Interviewer: What chemical problem does this site pose?

Designer: The target, an aldehyde-activating protein from Gammaproteobacteria, presents strands and loops where greasy side chains lie among charged ones. A binder has to cover the nonpolar surface while leaving polar groups either in water or paired with a partner.

Interviewer: The target sequence is: MQRSASCSCGQLTINVSGEPGFVVACNCLKCQKRTGSVFGVSAYFEDTQVDSVTGNATLFEKVSDSGNLSKRHFCPECGTTVYWQGASLPDKTGIAVGCFSDPNFPEPEMVVWTSSKHGWVTYPDAWLSSDTQEFDRSS

The starting binder, a nanobody, is: QLQLVESGGGLVQAGGSLRLSCTASGSSKSMGWFRQGPGKEREFVAYIIIFIGDKYYADSVKGRFTISRDNAKNTLYLQMNSLKSEDTAVYYCAATERRGTRTELVWGKGTRVTVSS

In silico complex, binder last:
């Protein structure tokens, strides 16, 4: 299955093949700021699933709270952050689920950082939930 | 129809150790452990996200319990050390199964752990 995710103006587009390996809803304050909303939803793909990126992106680099470098790619024309990579997940690409413009996109498996969740937000019970746990990369 | 079979429960003294196993009948994207103590609601214990390899633990078991998986055997393990009486519960294996666009949890029937003083 092939999918395209694009910025609001359409010029920055990332094309992927296959299903996302992991989909997550994140309530951390950084994801709230990134989206300008009350949480963000991210889909993660292997880099080998990325078929192409077209258009122009501006890079924003930042060290995460867990000490890992992340690289966000956003459209300089409309401001939409479309995809990112991070040292904590080598060989994988994260894509903003909203940029697929598909209400039937696979739903999250997990919701994280519920300690900073807006109190009026609820998630399906089938999603795993973590309040403040960071990923454990020791294995 | 993914099926999960837990084993390894039993009676153990406080301070002791126990290892639980969960064998899945097929592949799953992620697996974990939950537990339900007497008069309590089912609670999260530990989980592995298969795609990224990340492990999550409830605060009450962090440092004492270790989750692991043998991918060749489709078997999930929970090593429980330094057991306390409050760890007494029925332990349930859980796994995610994608059905269309939805995420569903599949449950085993549970294995009882009793920690005595």

How should we read the comparisons?

Designer: All structures and binding outcomes here are computational estimates, and none has been measured. Each mutant is compared with the working design, the best so far. Numbering runs sequentially along each chain and follows no antibody scheme.

Interviewer: What does F51Y do?

Designer: It ranks about the same, so Phe51 stays. In the binder's second hypervariable loop, CDR2, this ring lies against target Gly21, Phe22, Tyr44, Phe45, Glu46 and Lys92. Tyrosine adds hydrogen bonds to Glu46 but loses Phe45. The new bonds may only repay the cost of taking its hydroxyl out of water.

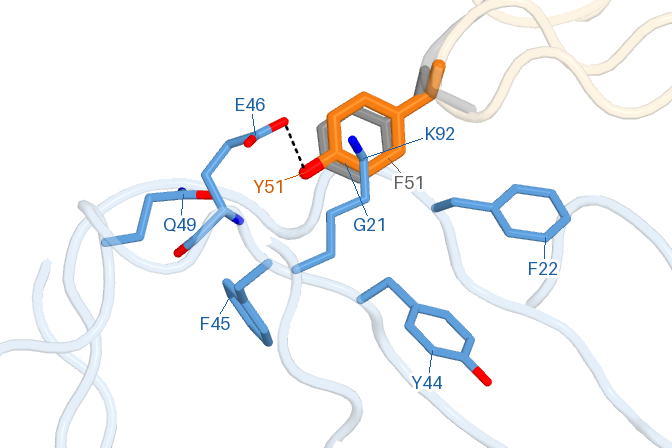
F51Y, with the old side chain gray, the new one orange, and target residues including Phe22, Tyr44, Phe45 and Glu46 blue. The close-ups each come from a single predicted structure, whose polar contacts are dashed; a bond that most other predictions lack is treated as absent in the text.

Interviewer: And L105D, toward the end of CDR3?

Designer: That mutant is predicted to bind far worse. Leu105 rests against target Ala126, while the aspartate version cannot be placed reliably, so its contacts are unknown. A charge is plausibly a poor match for this small nonpolar spot.

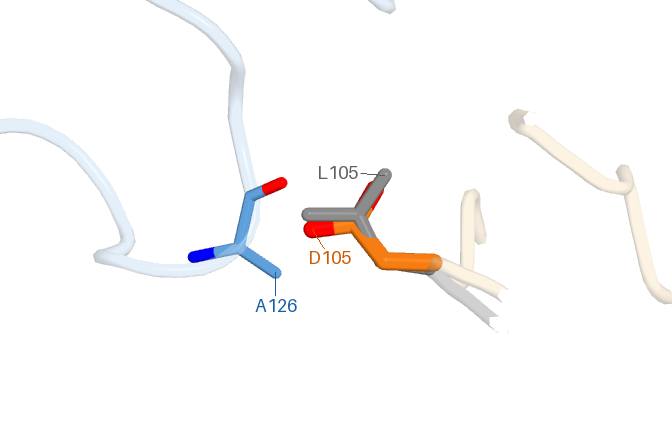
L105D, shown with target Ala126.

Interviewer: How does S30I fare, in CDR1?

Designer: It ranks better and becomes the working design. Serine only grazes target Glu109, whereas isoleucine reaches Phe22, Glu109, Met110 and Leu128, probably filling a largely hydrophobic gap. Among the shifts nearby, binder Lys29 gains a salt bridge to Glu109, and binder Ile52 loses touch with Phe22.

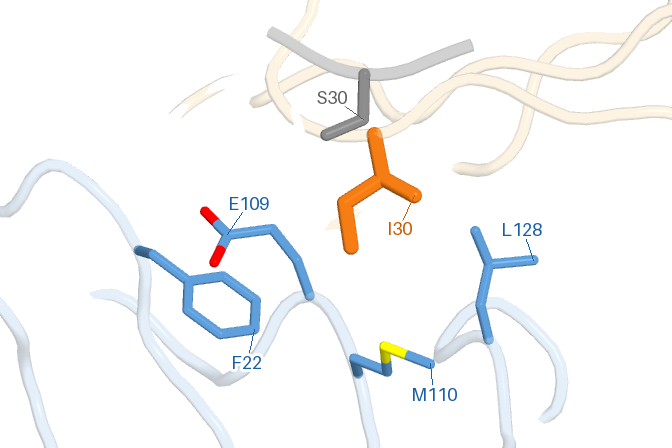
S30I among target Phe22, Glu109, Met110 and Leu128.

Interviewer: What about L105F?

Designer: It ranks far worse, and leucine stays. In the working design Leu105 touches target Ala126 and Leu128, and phenylalanine touches the same residues, so the contacts don't explain the drop. Nonpolar character alone seems insufficient here.

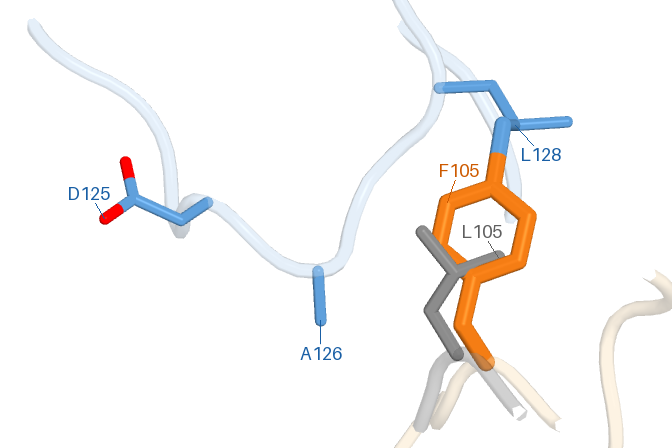
L105F beside target Asp125, Ala126 and Leu128.

Interviewer: What happens with T103F, also in CDR3?

Designer: Predicted binding is far worse. Thr103 hydrogen-bonds to the backbone of target Glu107 and Pro108, bonds to Glu107 through its own backbone, and nestles against Glu107, Glu109 and Trp127. Phenylalanine keeps only the Glu109 contact, which suggests that the ring disrupts a close polar fit.

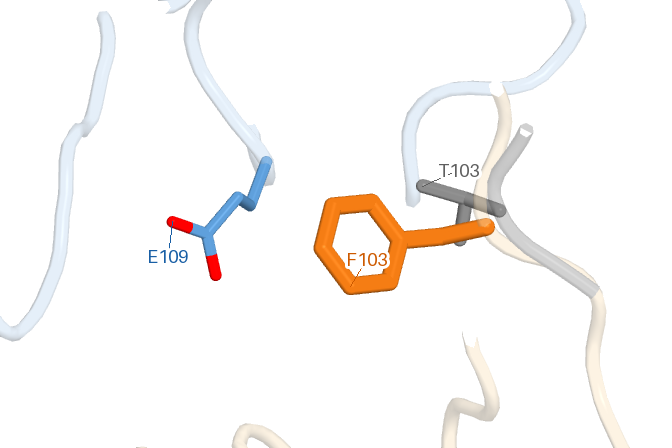
T103F near target Glu109, with the old binder laid onto the new pose.

Interviewer: And I52F, back in CDR2?

Designer: This mutant is predicted to bind better, and the edit is carried forward. Isoleucine meets target Leu89, Lys92 and Phe135. Phenylalanine keeps those and adds Phe22, Tyr44 and Arg137. A broad ring seems to suit these aromatic neighbours, even though some contacts elsewhere go, including binder Lys29's salt bridge.

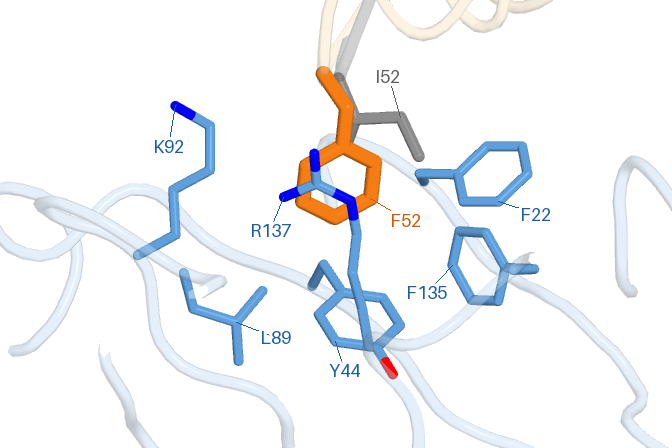
I52F among target Phe22, Tyr44, Leu89, Lys92, Phe135 and Arg137.

Interviewer: How does R98T compare, in CDR3?

Designer: The ranking is essentially unchanged, so Arg98 remains. Arginine touches target Pro106, hydrogen-bonds to the Glu107 backbone and forms a salt bridge with Glu109, whereas threonine merely brushes Glu109. However, binder Lys29 regains its bridge to Glu109, and binder Tyr47 and Tyr56 pick up nonpolar contacts, which may compensate.

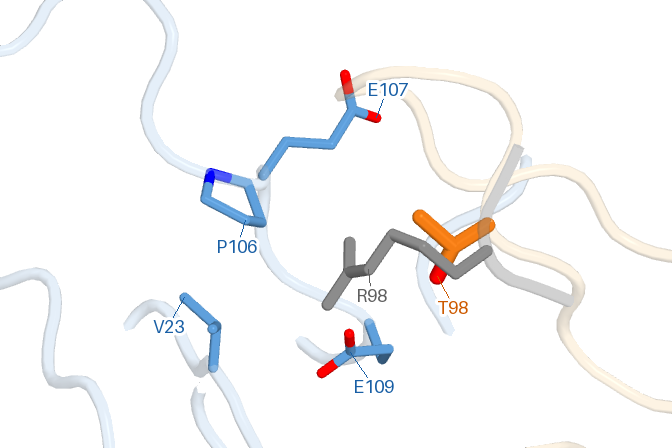
R98T with target Val23, Pro106, Glu107 and Glu109.

Interviewer: What does F52Y give?

Designer: A mutant that ranks far worse. Tyrosine holds on to target Phe22, Leu89 and Lys92 but loses Tyr44, Phe135 and Arg137. Its hydroxyl finds no hydrogen bond to the target and may push the ring out of position.

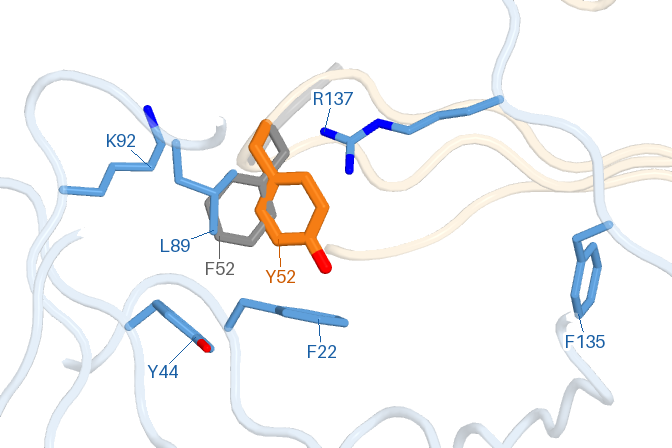
F52Y with target Phe22, Tyr44, Leu89, Lys92, Phe135 and Arg137.

Interviewer: And F52R?

Designer: It is also predicted to bind far worse. Of the ring's partners on the target, arginine retains only Phe22 and Leu89. It lacks the aromatic ring, and its positive charge may be unwelcome near target Lys92 and Arg137.

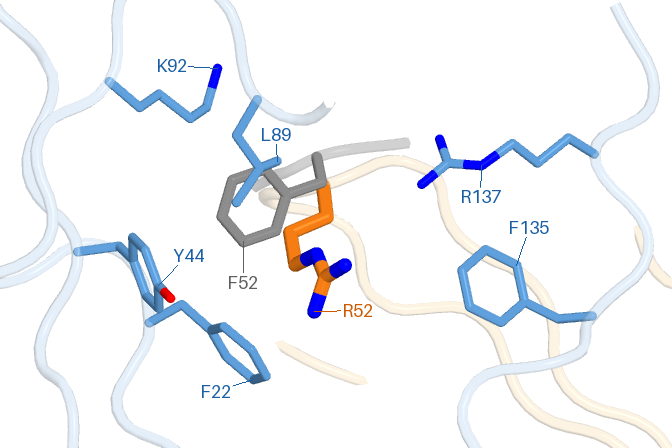
F52R with target residues including Phe22, Leu89, Lys92 and Arg137.

Interviewer: Where does R98K land?

Designer: About level with the working design, which keeps arginine. Lysine preserves the hydrogen bond to the target's Glu107 backbone and the salt bridge with Glu109, giving up Pro106. Binder Lys29 again bridges to Glu109. Taken with threonine, this suggests a fairly tolerant position.

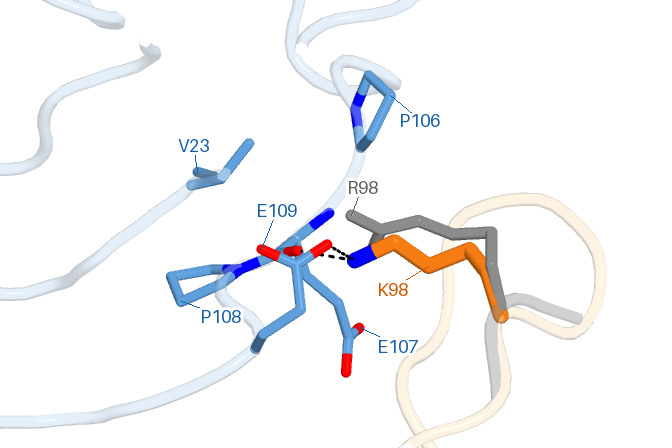
R98K beside target Val23, Pro106, Glu107, Pro108 and Glu109.

Interviewer: What about T96W, near the start of CDR3?

Designer: It ranks better and joins the working design. Threonine scarcely reaches target Glu109 and Leu128. Tryptophan lies against Trp127 and Leu128 and hydrogen-bonds to the Ala126 backbone. An indole offers both a wide nonpolar face and a hydrogen-bond donor, which probably outweighs losses such as binder Arg98's bond to target Glu107.

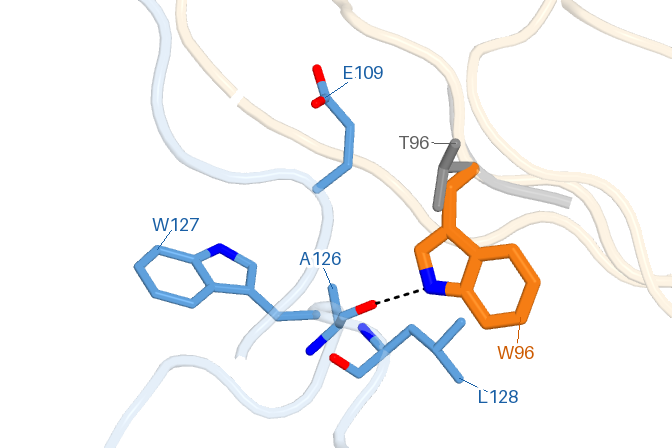
T96W with target Glu109, Ala126, Trp127 and Leu128.

Interviewer: How does T103L do?

Designer: It is predicted to bind far worse. Leucine keeps the bond from its backbone to target Glu107 and still touches Glu107, Glu109 and Trp127, but the hydrogen bond to the Pro108 backbone disappears. That points to threonine's hydroxyl, though binder Ile30 also loses target Met110, and binder Trp96 loses Trp127.

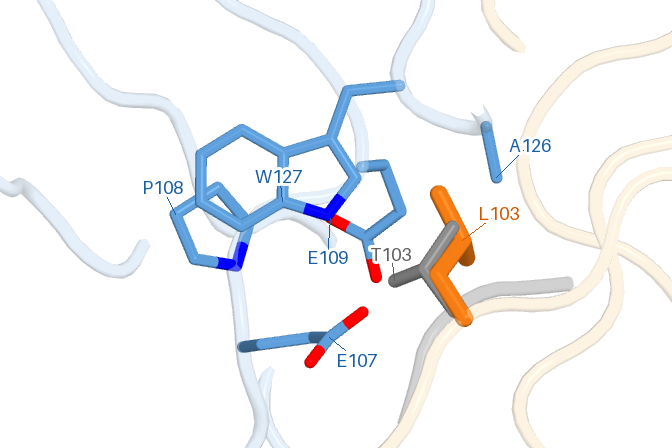
T103L among target Glu107, Pro108, Glu109, Ala126 and Trp127.

Interviewer: And T103Y?

Designer: This one ranks far worse too. Tyrosine makes a hydrogen bond to target Glu109 but gives up those to Glu107 and Pro108, along with the Trp127 contact. A hydroxyl at the far end of a ring presumably cannot stand in for one close to the backbone.

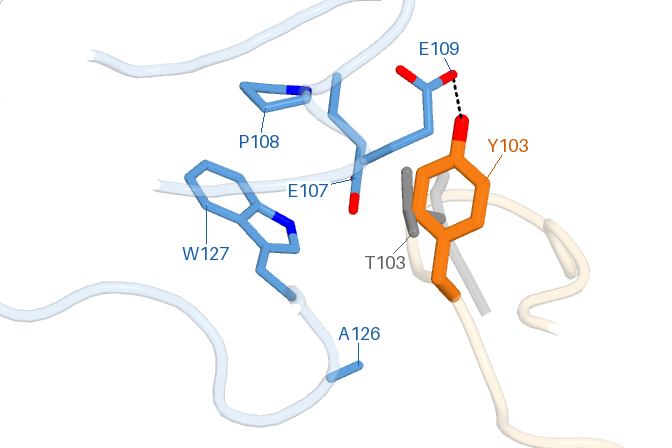
T103Y with target Glu107, Pro108, Glu109, Ala126 and Trp127.

Interviewer: What is the prediction for T103H?

Designer: Far worse predicted binding, so Thr103 stays. Histidine retains the backbone bond to target Glu107 and adds a hydrogen bond to Glu109, yet loses Pro108 and Trp127. Every replacement tried here is larger than threonine and lacks the Pro108 bond, so size and hydrogen bonding cannot be separated as causes.

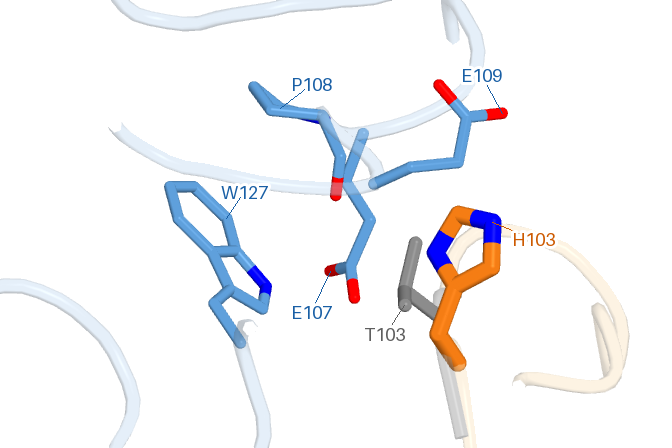
T103H beside target Glu107, Pro108, Glu109 and Trp127.

Interviewer: What does F52G do?

Designer: It ranks worse, and Phe52 is kept. With no side chain, glycine only skims target Leu89 and Lys92, and the aromatic contacts vanish. The drop is milder than with tyrosine or arginine, hinting that a vacancy costs less than a misplaced polar group, although those comparisons involve an earlier working design.

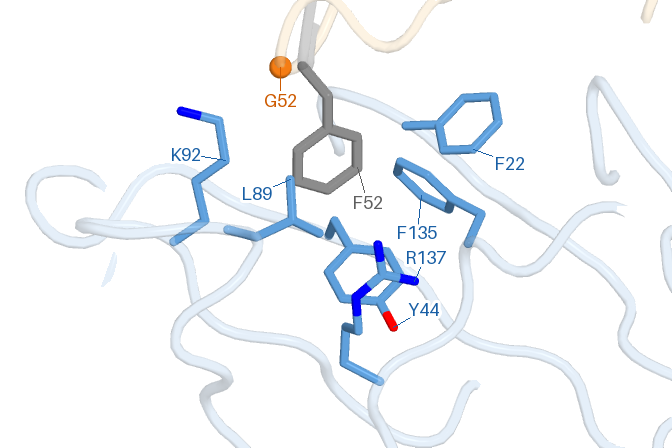
F52G with target Phe22, Tyr44, Leu89, Lys92, Phe135 and Arg137.

Interviewer: Which design comes out best overall?

Designer: The one carrying S30I, I52F and T96W. It is predicted to bind far better than the start, and its interface is modelled with confidence. Its sequence is: QLQLVESGGGLVQAGGSLRLSCTASGSSKIMGWFRQGPGKEREFVAYIIIFFGDKYYADSVKGRFTISRDNAKNTLYLQMNSLKSEDTAVYYCAAWERRGTRTELVWGKGTRVTVSS

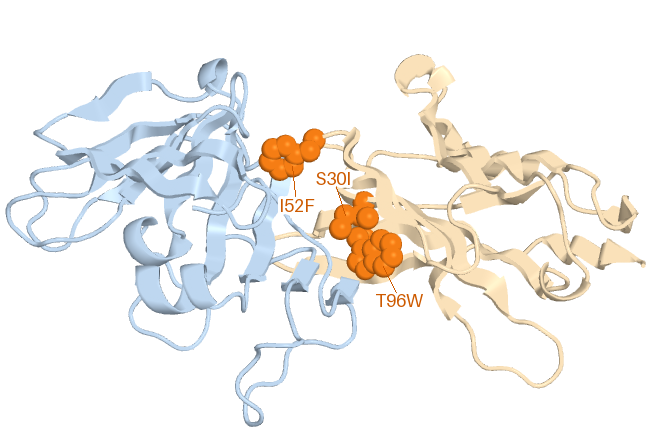
The whole final complex, with the target pale blue, the binder pale orange, and the side chains that differ from the start as orange spheres.

Interviewer: So what does this target want from a binder?

Designer: The predictions favor well-fitted hydrophobic side chains: isoleucine at binder position 30 against target Phe22, Met110 and Leu128, phenylalanine at 52 among target Phe22, Tyr44 and Phe135, and tryptophan at 96 along target Ala126 to Leu128. They also favor keeping the small Thr103, hydrogen-bonded to the target loop at Glu107 and Pro108, and Leu105 beside target Ala126.

Binder position 51 makes broad contact with either phenylalanine or tyrosine, and 98 accepts arginine, lysine or threonine. The changes to avoid are a hydroxyl, a positive charge or a missing side chain at 52, bulkier residues at 103, and aspartate or phenylalanine at 105.